Q: The target is a KTSC domain-containing protein from Methanoregula sp.

Target sequence: MERQVVKSVILRSAGYDDVMKILEIEFTSGQVYRFSAVPEKIWKGLMQSPEAGKYFSEKIRPKFRSRLVAGSS

Starting antibody Fv, each chain numbered sequentially: VH: QVQLQQSGPGLVKPSQTLSLTCGISGDTSGIDEDDWNWLRQSPSRGLEWLGRTVFDPDAENDYAVSMKSRITINPDTSRNQFSLQLNSVTPEDTAVYYCARYLPPDPNSNPTGFDVWGRGTLVTVSS VL: QSVLTQPPSASGTPGQRVTISCSGSSSNIGNLYVNWYQQVPGKPPKLLIYYNDKRPSGVSDRFSGSKSGTSASLAISGLQSEDEADYYCEAENLYTFASVFGGGTKLTVL

Computed backbone of the complex, before any changes:
């Protein structure tokens, strides 16, 4: 999945698969999580937000199931 | 509903590997949608989360930062069970170990935390 | 020591209302949610409250939870002798996805 840079203290990049409804988030720690069943409007909201980290913590993190798919120790 | 059965030895020598297994029984129709966790509890440290696995071959396990160098959790979908291995144990690893299910969020429901627990296994690390 | 801070003990008499506090930070309770567990001696923890204020099926409505800012509170009304137990708060870390716990509160029913 191709990711776009996100300017945030905690988020490095994000990508979206519109067919599978999967949001992929790379954190500044190097960890990558996939969020399932994410509507496209949530993806667009994240990328259009002036405070992407706050959008993530309020609209994504508590609402969608996630899986760690890549990480650094 | 879902029940968890823990097994494994209660006595381990320092520097050796602690090994425990958690079997999952009952209504397992959603087993691949839930998070399966190991935790421990001791008087000096209280309750500690150690790590989690999922029954999804494309996912990696998630481990506590303090444990990453010593811990392995292995799911076994064919047996509906998951194991804990903790290497290089010391007396500070003496605790009651629990396996537990965590119900993660989804679009239609709130996450419910650790809603099912095993009975616990006291593991003593003694020389 | 504990990431979440709870008072080590609390007490009350039958029929009273007791509250147990849990203090966290913006990296856990403040931006996510809190769960509460009851632990009777010799048994595993039992989920008592989830997602700040929700009760699982089978949990008495004498138990209630709330969250304000980076802190949470568990309230027990109509205190009964069987409420004597340890109570733990728990939240996830927003960034690491790790679960973190309070140190526990030992409730004594006098």

A: All structures here are computed, and so is every judgment that a swap strengthens, weakens or preserves binding.

Q: The first trial is heavy D56→N, in CDR-H2, where the aspartate grazes target R67. Is this predicted to be a worse binder than the starting design, our reference?

A: Yes, far worse, with no reliable pose. Asparagine keeps the size but drops the negative charge, so attraction to R67 may matter, though so slight a contact hardly explains the loss.

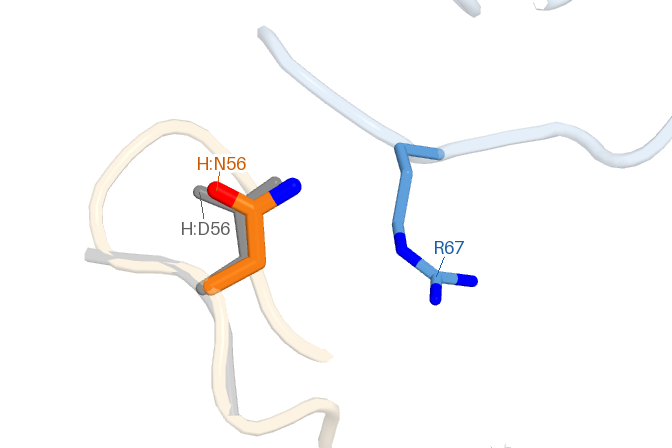
Heavy D56→N on the reference pose near target R67, with the old side chain gray, the new one orange and target residues blue. Throughout, dashed lines are the polar contacts of just the one model drawn; the discussion ignores those that don't recur across predictions.

Q: Light F97, in CDR-L3, packs against target F27, Y33, F35 and R61. Is predicted binding diminished with F97→D?

A: Yes, greatly, and no convincing complex emerges. A small, charged carboxylate is probably a poor substitute for a ring among three aromatic residues, even with an arginine nearby.

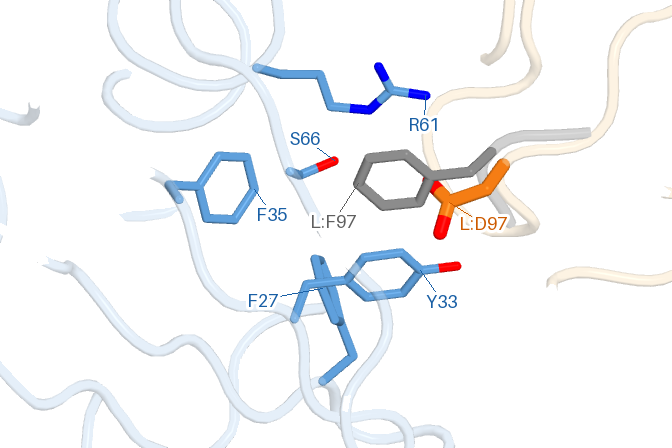
Light F97→D on the reference pose, with target F27, Y33, F35 and R61.

Q: Light L32, in CDR-L1, rests on target R61 and P62. Is L32→P expected to keep, gain or lose binding?

A: It is likely to lose a great deal, and its placement is uncertain. Proline has less reach and restricts the backbone, so it may both remove packing and distort the loop.

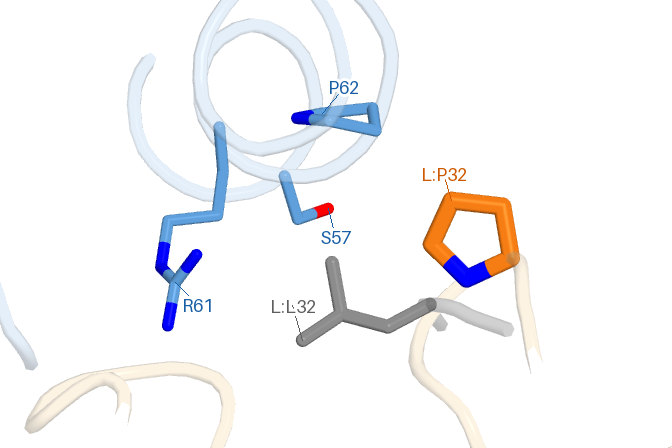
Light L32→P on the reference pose, with target S57, R61 and P62.

Q: Heavy P104, in CDR-H3, lies against target R65, and light F97 against the aromatic cluster. Does combining heavy P104→D with light F97→Y give a worse predicted binder?

A: Yes, much worse, without a dependable pose. Aspartate could loosen the loop, and tyrosine's hydroxyl could crowd the cluster, but neither swap can be blamed individually.

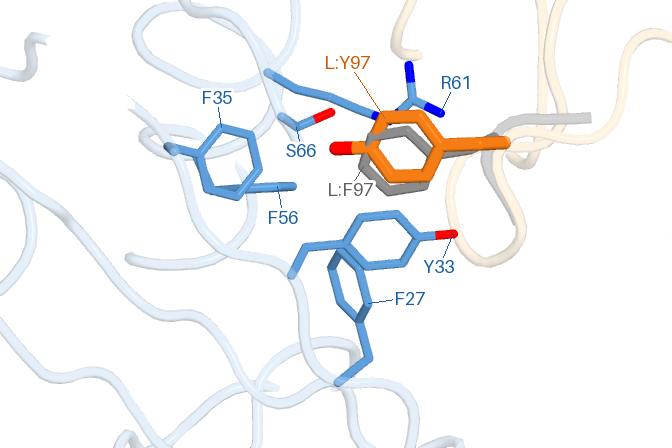
Light F97→Y with target F27, Y33, F35, F56 and R61.

Q: Is modelled binding diminished if light F97→I alone replaces the ring touching target F27, Y33, F35 and R61?

A: Yes, sharply, and the pose is unresolved. Isoleucine is hydrophobic but branched and shorter. Taken with aspartate, this suggests the site needs phenylalanine's flat shape as well as its nonpolar surface.

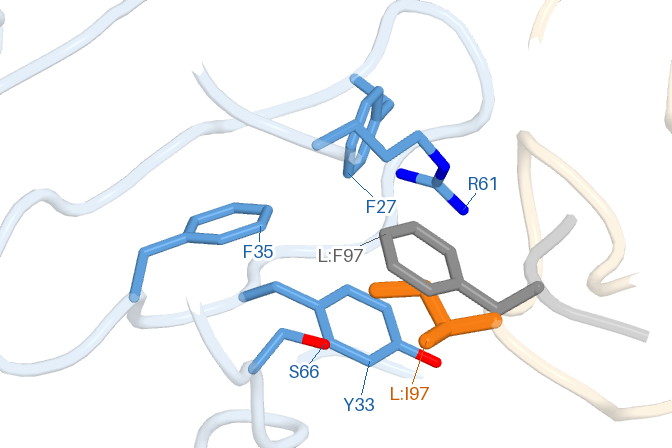
Light F97→I with target F27, Y33, F35 and R61.

Q: Light L94, in CDR-L3, contacts target F56, S57 and R61, and hydrogen-bonds to R61 through its backbone. What is expected of L94→G together with light L32→I, beside target R61 and P62?

A: A large loss of binding, with no trustworthy pose. Glycine removes a packing side chain and adds flexibility, while isoleucine moves a branch closer to the backbone. Either could be responsible.

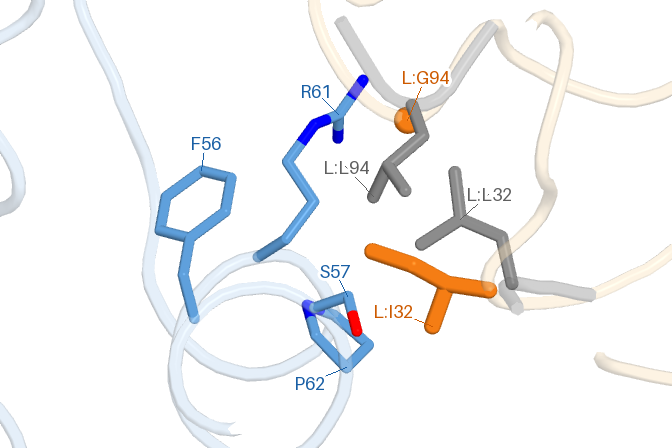
Light L94→G and L32→I on the reference pose, with target F56, S57, R61 and P62.

Q: Those same two leucines flank target R61. Is the binder predicted to be worse with light L32→F and L94→P?

A: Yes, far worse, and it has no settled placement. Phenylalanine may be too bulky, or proline may bend the backbone that binds R61. The pairing leaves their effects entangled.

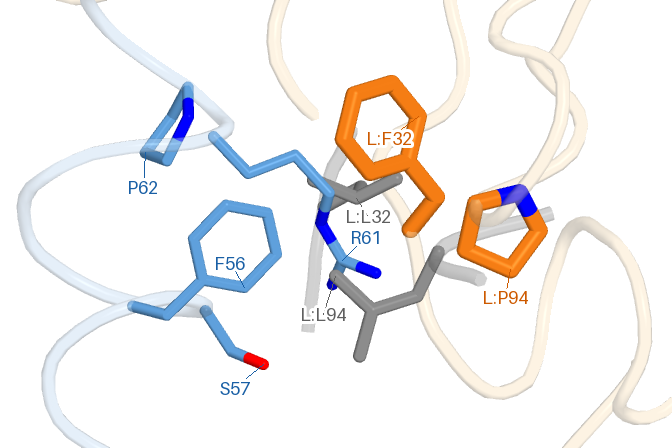
Light L94→P and L32→F with target F56, S57, R61 and P62.

Q: Back at heavy D56, on the fringe of target R67, does D56→Y diminish computed binding?

A: Yes, severely, leaving no credible pose. Both a similar-sized amide and a large ring fare badly here. Each removes the carboxylate, which may attract R67 or help shape CDR-H2.

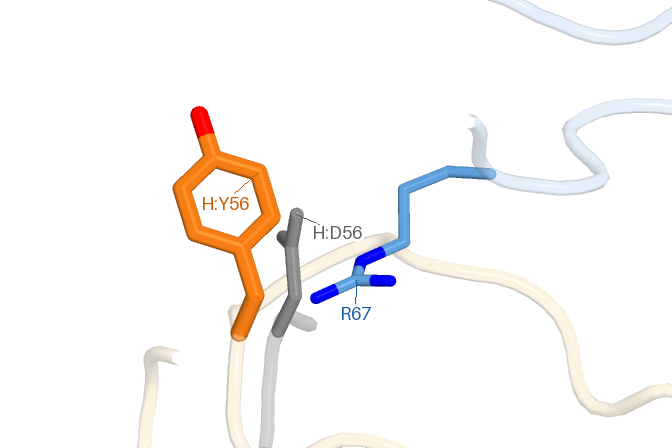
Heavy D56→Y on the reference pose, with target R67.

Q: Heavy P107, in CDR-H3, packs against target A37 and F64. Should P107→A keep, gain or lose binding?

A: It is likely to lose binding, though less drastically than the earlier variants. The pose is again uncertain. Alanine probably gives up some nonpolar contact and loop stiffness.

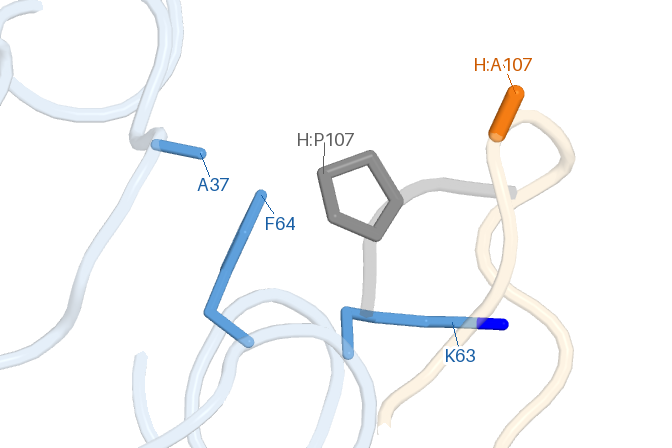
Heavy P107→A with target A37, K63 and F64.

Q: Next door, heavy D106 only brushes target K63. Is D106→L predicted to bind worse than the reference?

A: No, it binds better in the prediction and becomes the reference. The leucine makes no consistent target contact. Heavy D35 gains a salt bridge to target R65, while heavy P105 loses target P62 and heavy P107 loses target F64. The benefit may therefore be indirect, through a shift in how the loop sits.

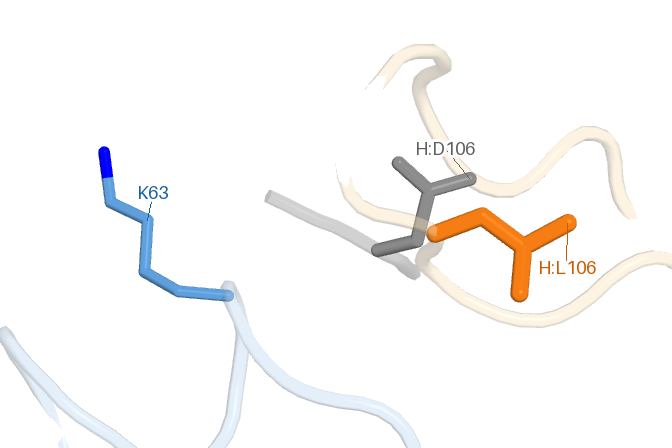
Heavy D106→L with target K63.

Q: In this reference, heavy P105 lies against target K63 and F64. Is predicted binding diminished by P105→Y?

A: Yes, heavily, with no clear pose. Tyrosine frees the backbone and adds considerable bulk, which this turn of CDR-H3 may not accommodate.

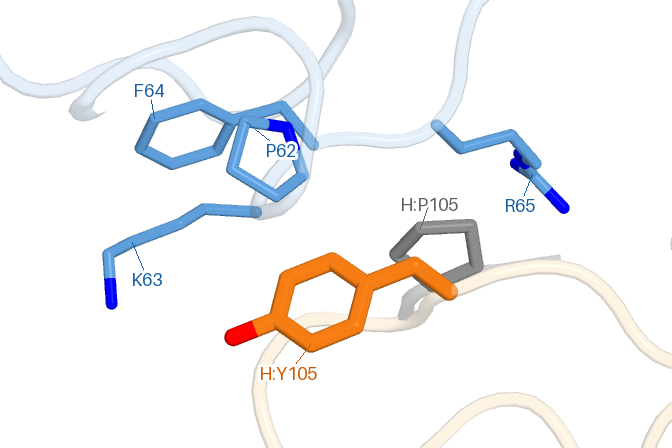
Heavy P105→Y with target P62, K63, F64 and R65.

Q: Is heavy P104→Q, replacing the proline against target R65, expected to keep, gain or lose binding?

A: It is likely to lose binding. Glutamine still packs against R65, and heavy P107 picks up target A37, but heavy P105 loses target K63 and F64. The proline probably helps position its neighbor.

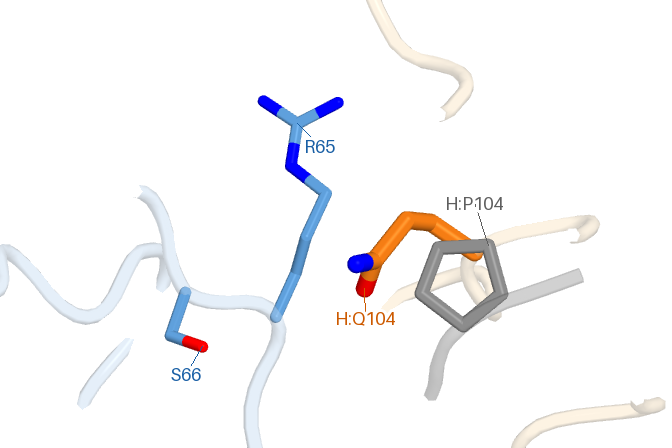
Heavy P104→Q with target R65 and S66.

Q: Heavy D32, in CDR-H1, now has a backbone hydrogen bond to target R67. Light A98, in CDR-L3, has no lasting target contact. Do heavy D32→S and light A98→R together make a worse predicted binder?

A: No, a better one, and both swaps enter the reference. Serine keeps the backbone bond, and arginine just reaches target Q31. Heavy K68 gains a hydrogen bond to the backbone of target S73, and heavy P105 regains target P62. Target Y33 trades its hydrogen bond with heavy D62 for one with the backbone of light T96. This rearrangement may explain the gain, but the trial cannot assign it to either swap.

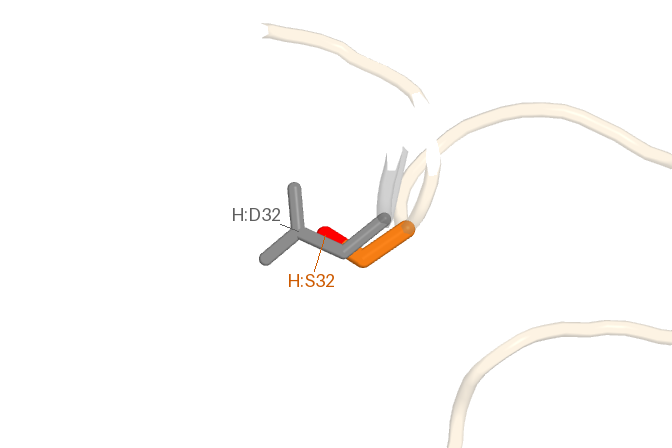
Heavy D32→S, with no target residue close enough to be drawn.

Q: Heavy D58, in CDR-H2, makes marginal contact with target V69. Does D58→S diminish modelled binding?

A: No, modelled binding is enhanced, and this becomes the reference. Serine touches V69 just as lightly, so the contacts do not explain the gain. Shedding a charge beside a nonpolar residue may help.

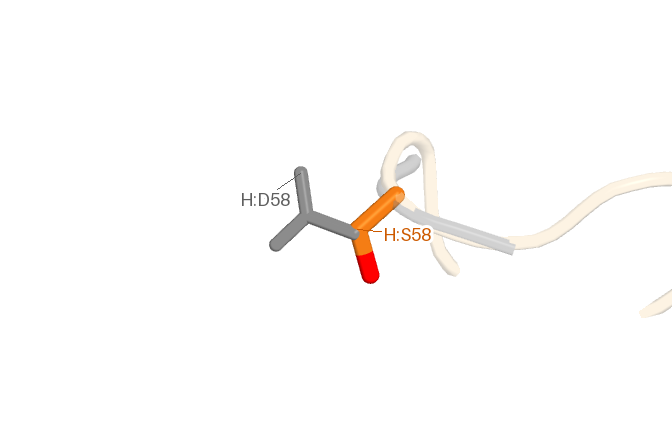
Heavy D58→S, with no target residue close enough to be drawn.

Q: Heavy S32 now only skims target R67. Is the reversal S32→D expected to keep, gain or lose binding?

A: It is likely to keep about the same binding, so the reference retains serine. Aspartate makes a backbone hydrogen bond to R67, which needs no particular side chain. This suggests light A98→R drove the earlier paired gain, although heavy S58 has since changed the background.

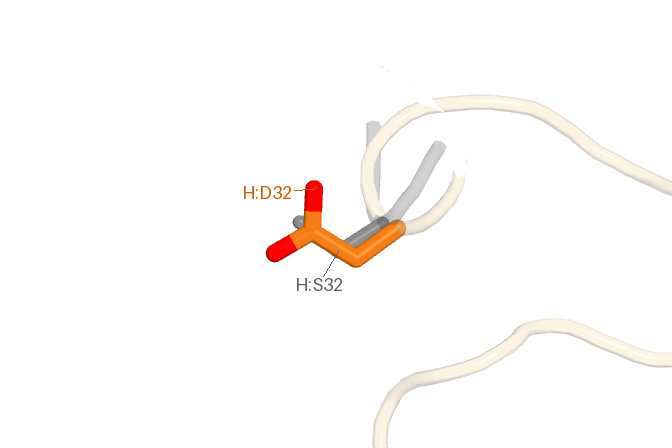
Heavy S32→D, with no target residue close enough to be drawn.

Q: Which design is best overall?

A: The one with heavy D32→S, D58→S and D106→L plus light A98→R. It is predicted to bind far better than the start, with a confidently modelled interface. In that model, heavy L106 packs against target F64 and R65, and light R98 hydrogen-bonds to target S73.

Final sequence: VH: QVQLQQSGPGLVKPSQTLSLTCGISGDTSGISEDDWNWLRQSPSRGLEWLGRTVFDPSAENDYAVSMKSRITINPDTSRNQFSLQLNSVTPEDTAVYYCARYLPPLPNSNPTGFDVWGRGTLVTVSS VL: QSVLTQPPSASGTPGQRVTISCSGSSSNIGNLYVNWYQQVPGKPPKLLIYYNDKRPSGVSDRFSGSKSGTSASLAISGLQSEDEADYYCEAENLYTFRSVFGGGTKLTVL

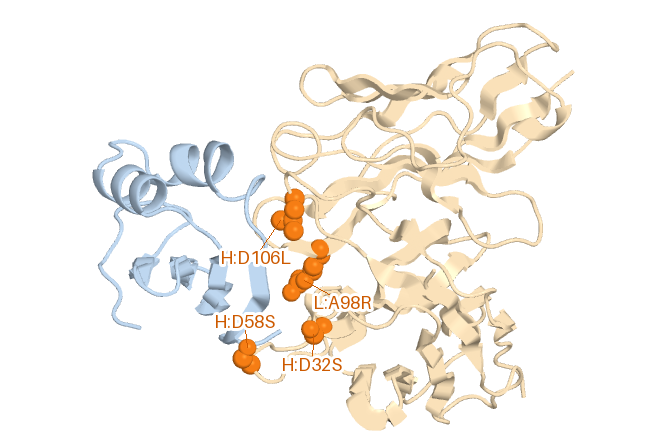
The final complex, with the target pale blue, the binder pale orange and side chains that differ from the start as orange spheres.

Q: What does this target want from a binder?

A: The predictions favor phenylalanine at light 97, against target F27, Y33, F35 and R61. Around target R61, they favor the salt bridge from light E92 and leucines at light 32 and 94, though L94 is only changed in pairs. On the heavy side, D35 pairs with target R67, and E60 bonds backbone to backbone with target L68, but no trial tests either.

They also favor prolines at heavy 104, 105 and 107, probably for loop shape, with leucine at heavy 106, serine at heavy 58 and probably arginine at light 98. Heavy 32 accepts serine or aspartate.

The changes to avoid are replacing light F97 or those prolines, putting proline at light 32, and stripping acidic residues indiscriminately: heavy D58 and D106 can go, but predicted binding falls steeply with both replacements for heavy D56.